Design review of an antibody Fv against a phage protein

Target phage protein, possibly a single domain: MQVIKIEYEVTDHKLGGNYHFTEIAANVDAAVAYLEKNFTGLVDVTTDTVDYSDNPPVRVYHHTKERVDEDGDWDYPRETKIELYFEEVIE

Starting Fv: VH: EVKLLESGPGLVQPSQTLSLTCTVSGFPSKLYADSWVRQPPGKGLEWIAAIYFNGIAEYNSALKSRLSINRDTSKSQVFLKMNSLQTEDTAIYFCTRVHLEADISYWGPGTMVTVSS VL: DIQMTQSPPSLSASLGDKVTITCQASQDIYKYLAWYQQKPGKAPRQLIRYASDSNLGTPSRFSGSGSGRDFSFSISNVASEDIASYYCLQDNHGYTFGAGTKLEIK

The two are predicted to dock like this:
Amino acid sequence: MQVIKIEYEVTDHKLGGNYHFTEIAANVDAAVAYLEKNFTGLVDVTTDTVDYSDNPPVRVYHHTKERVDEDGDWDYPRETKIELYFEEVIE
Amino acid sequence: EVKLLESGPGLVQPSQTLSLTCTVSGFPSKLYADSWVRQPPGKGLEWIAAIYFNGIAEYNSALKSRLSINRDTSKSQVFLKMNSLQTEDTAIYFCTRVHLEADISYWGPGTMVTVSS
Amino acid sequence: DIQMTQSPPSLSASLGDKVTITCQASQDIYKYLAWYQQKPGKAPRQLIRYASDSNLGTPSRFSGSGSGRDFSFSISNVASEDIASYYCLQDNHGYTFGAGTKLEIK
């Protein structure tokens, strides 16, 4: 049985650090619907991503949530990379 | 379904310390911040403190010297302590969680705290 | 610390009216402003996020606009169930509520 593993890599310049999360979705369509609900302005970079591993991601997204400082300049962004992988459930 | 539930002492005396607990269930994302918000009777909403998924805390600057926000992620709980209570700290205290990317917020029903002799 | 100036503090409207509430931030907050409705005895309900994006289940008669420092929230075709207090909230840097606007139906 196949499911989708959603891997997040979050770099948050305000909070300081690099954070990794994993979520599971039933299939690609469910994963995409969930991501579109939770992220505005996701950029699909799958075709721009080179991966030579034996299990490349099915989809790759990038997102930037920007903030502004007192002068109206962009400040303290949060950058998120999201990768979708097929995951086999042991029978 | 996301649920938040506050619990607290109800009635406390001036100069004592308030301790509040919020229990969160049904929230599927790990990218969140939890906040405490209070509302004195007949008055507006006042944000008090937030704690992020990574444990970093932010405080309302006017109240910061009296506040401590903490969490227990294994129990999905968020705690607020407020020292040196006065009668003007009487309010409904709400717990709220926000998804940091979607900015969708979820709220508990609030718990009334009365500071009186 | 970002301050939010919300106007007016109260409104009286007839059924079917259009009303507008404003919030002004003390500094640029881009689009990171939400609008909340609070009915008596209830927790606040988020209606709009990102200044103009309606939440799921928000009636279409509620709308928001603005960016930077100046934001507006409008209710078209005001109904009796719209009796509530309304608050803006900024979350660009920290969290700050406006003072609120109480809507009454005359």

Residues were numbered sequentially along each chain. Antibody residues are marked heavy or light, and unmarked residues belong to the target. All structures and effects came from calculation, and none was measured.

The site spanned strand residues Y19, F21, H63, K65 and R78, helical N38, and loop residues including K14, L15, F39 and the stretch from E66 to W74. The heavy chain covered the strands, N38 and the L15 loop, while the light chain lay along the E66 loop. Each step was built on the incumbent, the best design so far, and compared with it.

Step 1. Light N92K was predicted to weaken binding greatly. The asparagine, in CDR-L3, had hydrogen-bonded to the V68 backbone. The variant had no reliable pose, but lysine may have been too long to keep that bond.

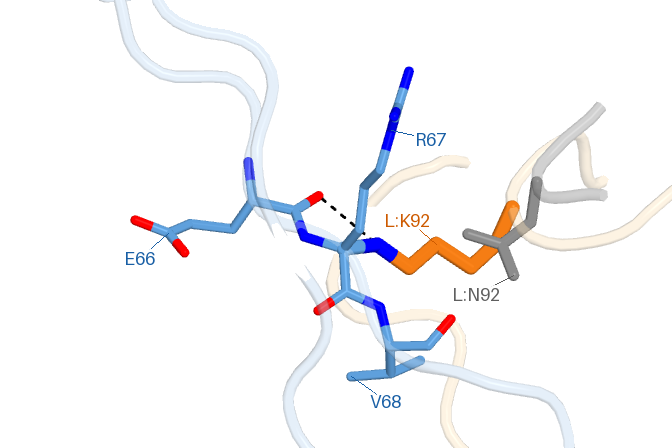
Light N92K is shown near E66, R67 and V68, with the old side chain gray, the new one orange and target residues blue. In every panel, a dashed line is a polar contact in that particular model; the text follows the consensus of the predictions, so the two can differ.

Step 2. Heavy I56F + light N92Y was disfavored by the calculation. Aromatic rings replaced an isoleucine resting against L15 and the asparagine bonded to V68. The pose was uncertain, and neither substitution could be blamed individually.

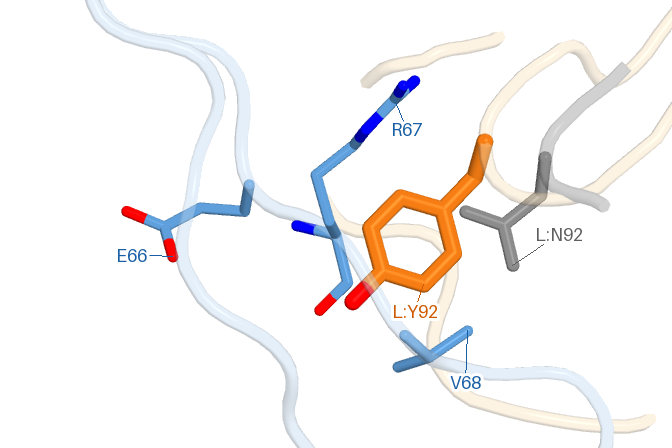
Light N92Y is shown near E66, R67 and V68.

Step 3. Light N92R was expected to reduce affinity sharply, again without a dependable pose. Every replacement tried here was larger than asparagine, suggesting that the V68 backbone suited a short polar partner.

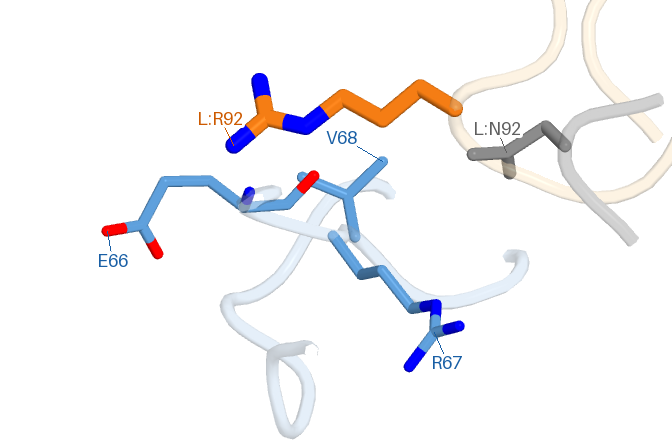
Light N92R is shown near E66, R67 and V68.

Step 4. Light Y30W + light Y50H was predicted to destabilize the complex. Light Y30 had lain against V68 and W74, whereas light Y50 only grazed T40. The new contacts could not be placed reliably, leaving the cause unresolved.

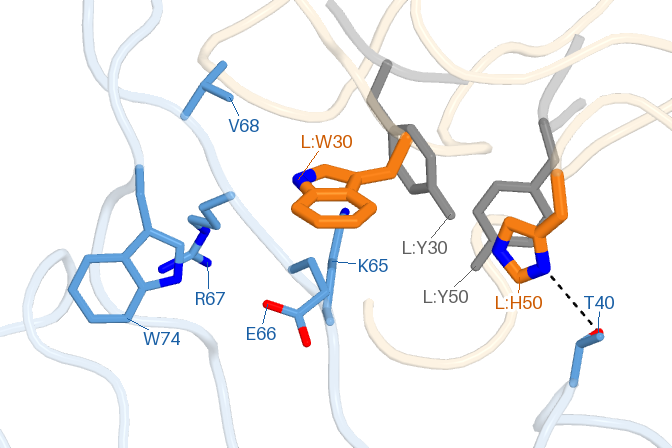
Light Y30W + light Y50H is shown with T40, K65, E66, R67, V68 and W74.

Step 5. Heavy S29P + heavy K30M was predicted to strengthen binding and became the incumbent. In CDR-H1, methionine met Y8 where lysine had met F21, and proline, like the serine before it, made only glancing contact. Heavy N54 gained a hydrogen bond to the L15 backbone, while heavy Y52 and heavy E58 lost their bonds to K14. An uncharged side chain plausibly suited this aromatic surface, though proline may also have helped by stiffening the loop.

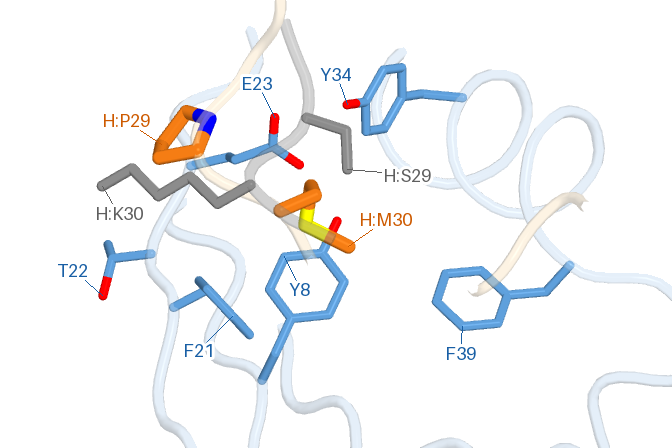
Heavy S29P + heavy K30M is shown with Y8, F21, T22, E23, Y34 and F39.

Step 6. The calculation disfavored heavy L31Y + heavy F53S + heavy H99Y + light Y32D. Heavy Y31 hydrogen-bonded to D12 but left F21, and heavy S53 traded nonpolar contact with L15 and Y19 for a hydrogen bond to Y19. Heavy Y99 found no stable partner, and light D32 lost the tyrosine's bond to the E66 backbone. The pose shifted, and the new polar contacts apparently did not repay the lost packing.

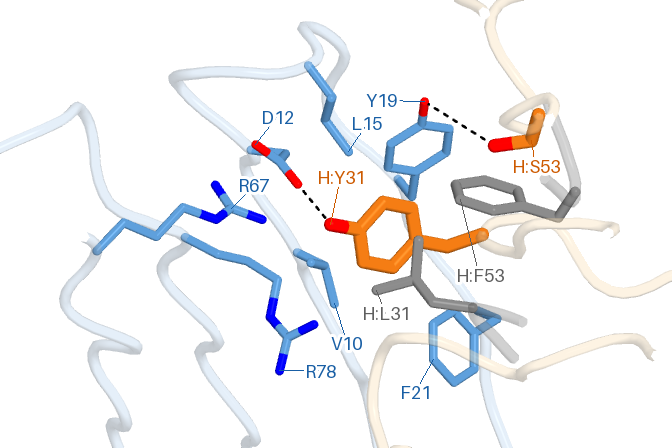
Heavy L31Y + heavy F53S is shown with V10, D12, L15, Y19, F21, R67 and R78.

Step 7. Heavy F27L + heavy M30P + heavy H99N + heavy A102T was expected to enhance affinity greatly and was carried forward. Heavy P30 nestled among Y8, F21, Y34, N38 and F39, where methionine had reached only Y8. Heavy L27 engaged Y34, as the phenylalanine had not, and the heavy P28 backbone hydrogen-bonded to it. In CDR-H3, heavy N99 turned a marginal contact with N38 into a hydrogen bond, while heavy T102 still touched N38 but lost alanine's backbone bond. Together the substitutions appeared to seat both loops against the helix.

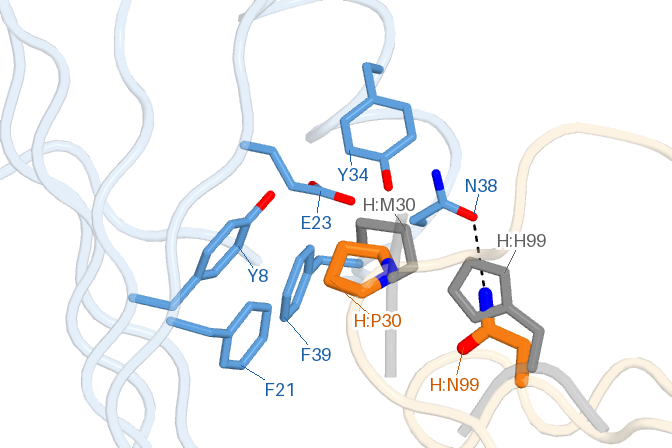
Heavy M30P + heavy H99N is shown with Y8, F21, E23, Y34, N38 and F39, the old binder overlaid on the new pose.

Step 8. Heavy Y52F + heavy E101L + heavy D103A + light Y30L was predicted to weaken binding. Heavy F52 kept L15, and light L30 stayed on the E66 loop. Heavy L101 found V10 and F21 but gave up the glutamate's salt bridge to R78 and hydrogen bond to H63, and heavy A103 lost a salt bridge to K65. The pose moved and CDR-H1 lost contacts with the helix. Removing acids from this basic patch was a likely, though not isolated, cause.

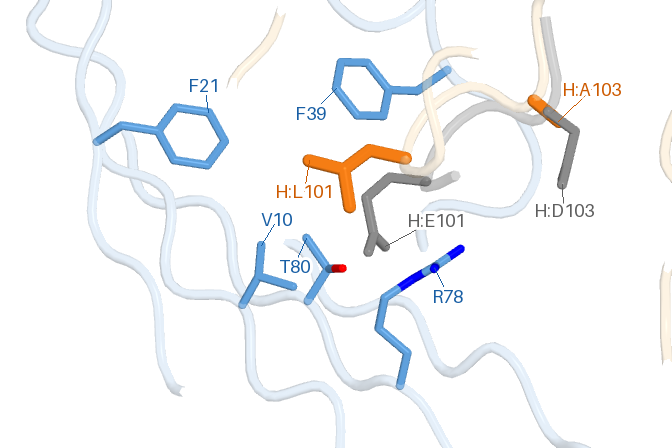
Heavy E101L + heavy D103A is shown with V10, F21, F39, R78 and T80, the old binder overlaid on the new pose.

Step 9. Light Q27H was predicted to stabilize the complex and was retained. Glutamine in CDR-L1 had hydrogen-bonded to the E70 backbone, whereas histidine rested against that residue. The ring may have offered a better surface to this acidic loop.

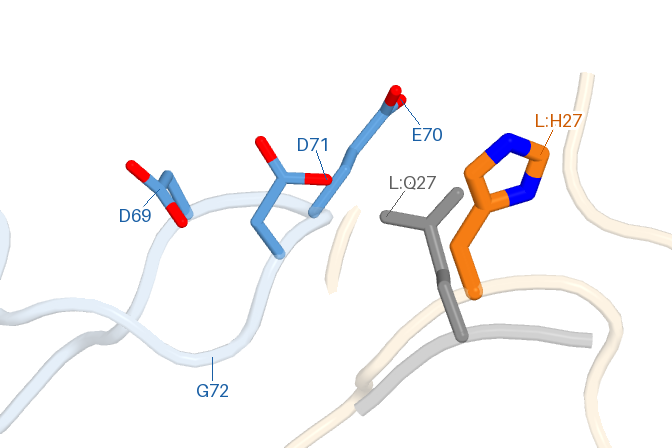
Light Q27H is shown with D69, E70, D71 and G72.

Step 10. Light D91S was favored by the calculation and joined the incumbent. Neither side chain held a steady target contact, so the effect was probably indirect. Light D28 gained contact with V68, light Y30 regained W74, and light N92 recovered its bond to the V68 backbone, although heavy E101 lost a backbone bond to K65. Shedding a negative charge may have eased the approach to the acidic loop.

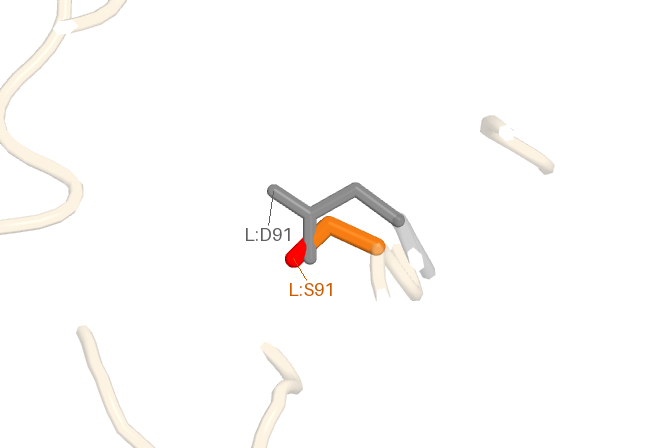
Light D91S is shown, with no target residue close enough to draw.

Step 11. Heavy I56H + heavy L100G + light Y50L + light N92K was predicted to destabilize the complex severely. Heavy H56 kept L15 and light L50 reached T40. However, heavy G100 lost the backbone hydrogen bonds to K65 and R78, perhaps through added flexibility, and light K92 touched E66 instead of bonding to V68. The pose shifted and helix contacts were lost. The lysine alone had already been strongly disfavored, so the other substitutions could not be judged.

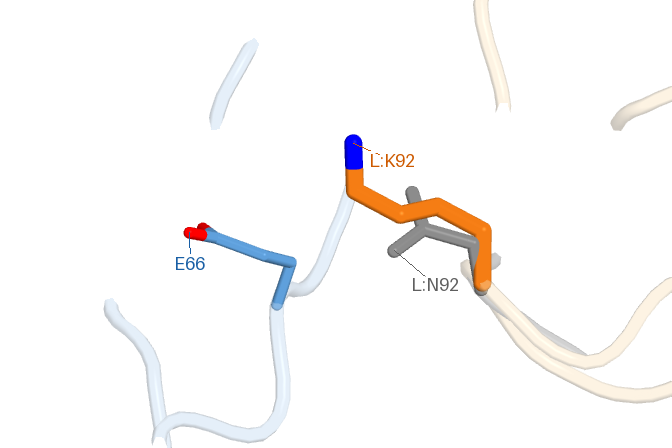
Light N92K is shown with E66, the old binder overlaid on the new pose.

Step 12. A large drop in affinity was expected for heavy N99H. Asparagine had hydrogen-bonded to both the side chain and backbone of N38, while histidine made no lasting contact. The pose shifted, and heavy L27, P28 and P29 lost their hold on Y34 and N38. This single reversion suggested that the small amide also helped position CDR-H1.

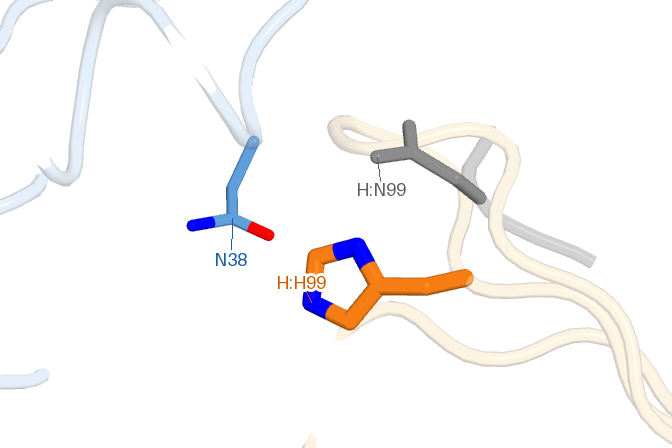
Heavy N99H is shown with N38.

Step 13. Heavy P30F + heavy N54M + heavy N99L + light H27K was strongly disfavored by the calculation. Heavy F30 kept most of proline's neighbors but lost Y34. Heavy M54 and heavy L99, lacking amides, forfeited the hydrogen bonds to L15 and N38, respectively, and heavy positions 27 to 29 again lost their helix contacts. A new salt bridge from light K27 to E70 evidently did not compensate.

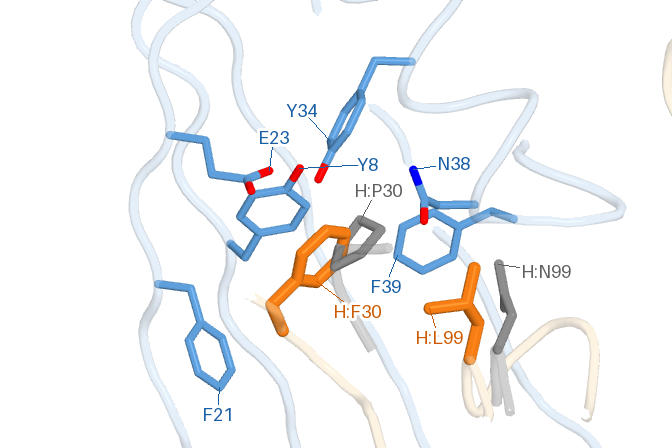
Heavy P30F + heavy N99L is shown with Y8, F21, E23, Y34, N38 and F39.

Step 14. Heavy Y52S + heavy L100V + light D28S + light Y32R was predicted to weaken binding greatly. Heavy S52 no longer reached L15, and heavy V100 kept its backbone bond to K65 but not R78. Light S28 still bonded to the E70 backbone but left V68 and G72. Light R32 preserved the E66 bond while placing a positive charge beside K65. Heavy F53 also lost Y19 and F21, so repulsion and thinner packing may both have contributed.

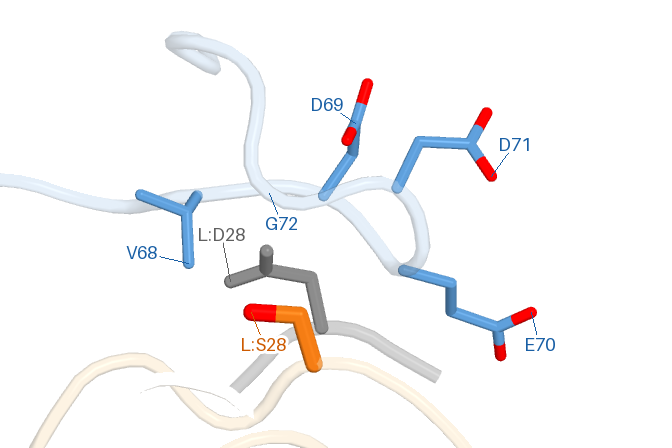
Light D28S is shown with V68, D69, E70, D71 and G72.

Step 15. Heavy Y52T was expected to leave affinity essentially unchanged, and the incumbent stood. Threonine touched L15 as tyrosine had, suggesting that this CDR-H2 contact did not require an aromatic ring.

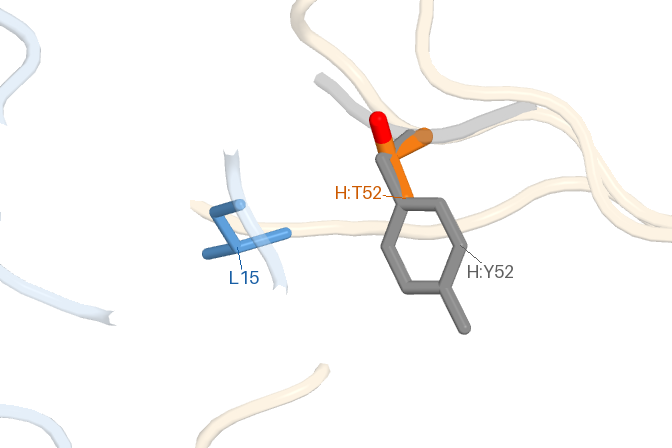
Heavy Y52T is shown with L15.

Step 16. Heavy P30E + heavy I56V was expected to reduce affinity sharply. Glutamate retained only F21 of proline's neighbors, adjacent CDR-H1 residues lost Y34 and N38, and the shorter valine fell away from L15. A charge probably suited the aromatic cluster poorly, although it was not tested alone.

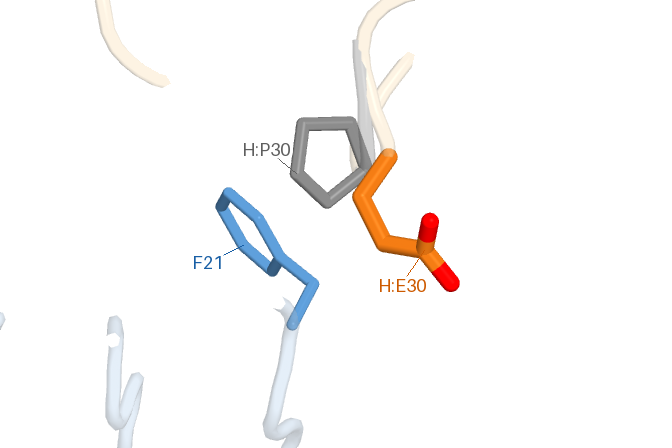
Heavy P30E is shown with F21, the old binder overlaid on the new pose.

The best design was the incumbent from step 10, carrying heavy F27L + S29P + K30P + H99N + A102T and light Q27H + D91S. It was predicted to bind far more strongly than the start, with a confidently modelled interface.

Final Fv: VH: EVKLLESGPGLVQPSQTLSLTCTVSGLPPPLYADSWVRQPPGKGLEWIAAIYFNGIAEYNSALKSRLSINRDTSKSQVFLKMNSLQTEDTAIYFCTRVNLETDISYWGPGTMVTVSS VL: DIQMTQSPPSLSASLGDKVTITCQASHDIYKYLAWYQQKPGKAPRQLIRYASDSNLGTPSRFSGSGSGRDFSFSISNVASEDIASYYCLQSNHGYTFGAGTKLEIK

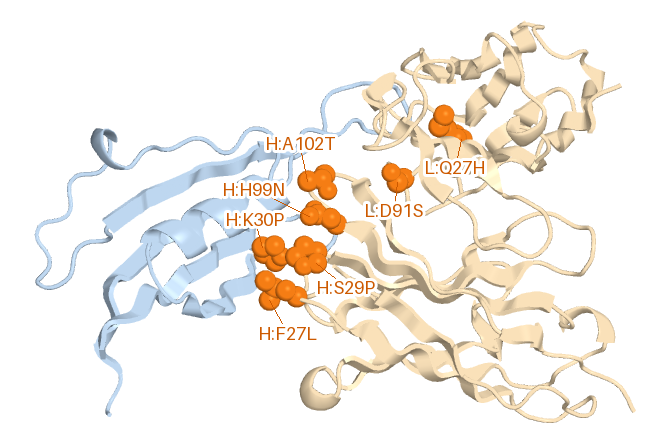
The whole final complex is shown with the target pale blue, the binder pale orange and side chains differing from the start as orange spheres.

The predictions favored a compact, nonpolar CDR-H1 against Y8, F21, Y34 and F39, with proline at heavy 30 and leucine at heavy 27, although these arrived in combination. They also favored hydrophobic cover of L15 and Y19 from heavy F53 and I56, and an acid at heavy 101 facing H63 and R78. Single substitutions most clearly supported asparagine at heavy 99 for N38 and at light 92 for the V68 backbone. They also supported histidine at light 27 and serine at light 91, while heavy 52 tolerated threonine. The calculations argued against enlarging either of those asparagines and, less directly, against charge or bulk at heavy 30, loss of the CDR-H3 acids, and positive charge beside K65.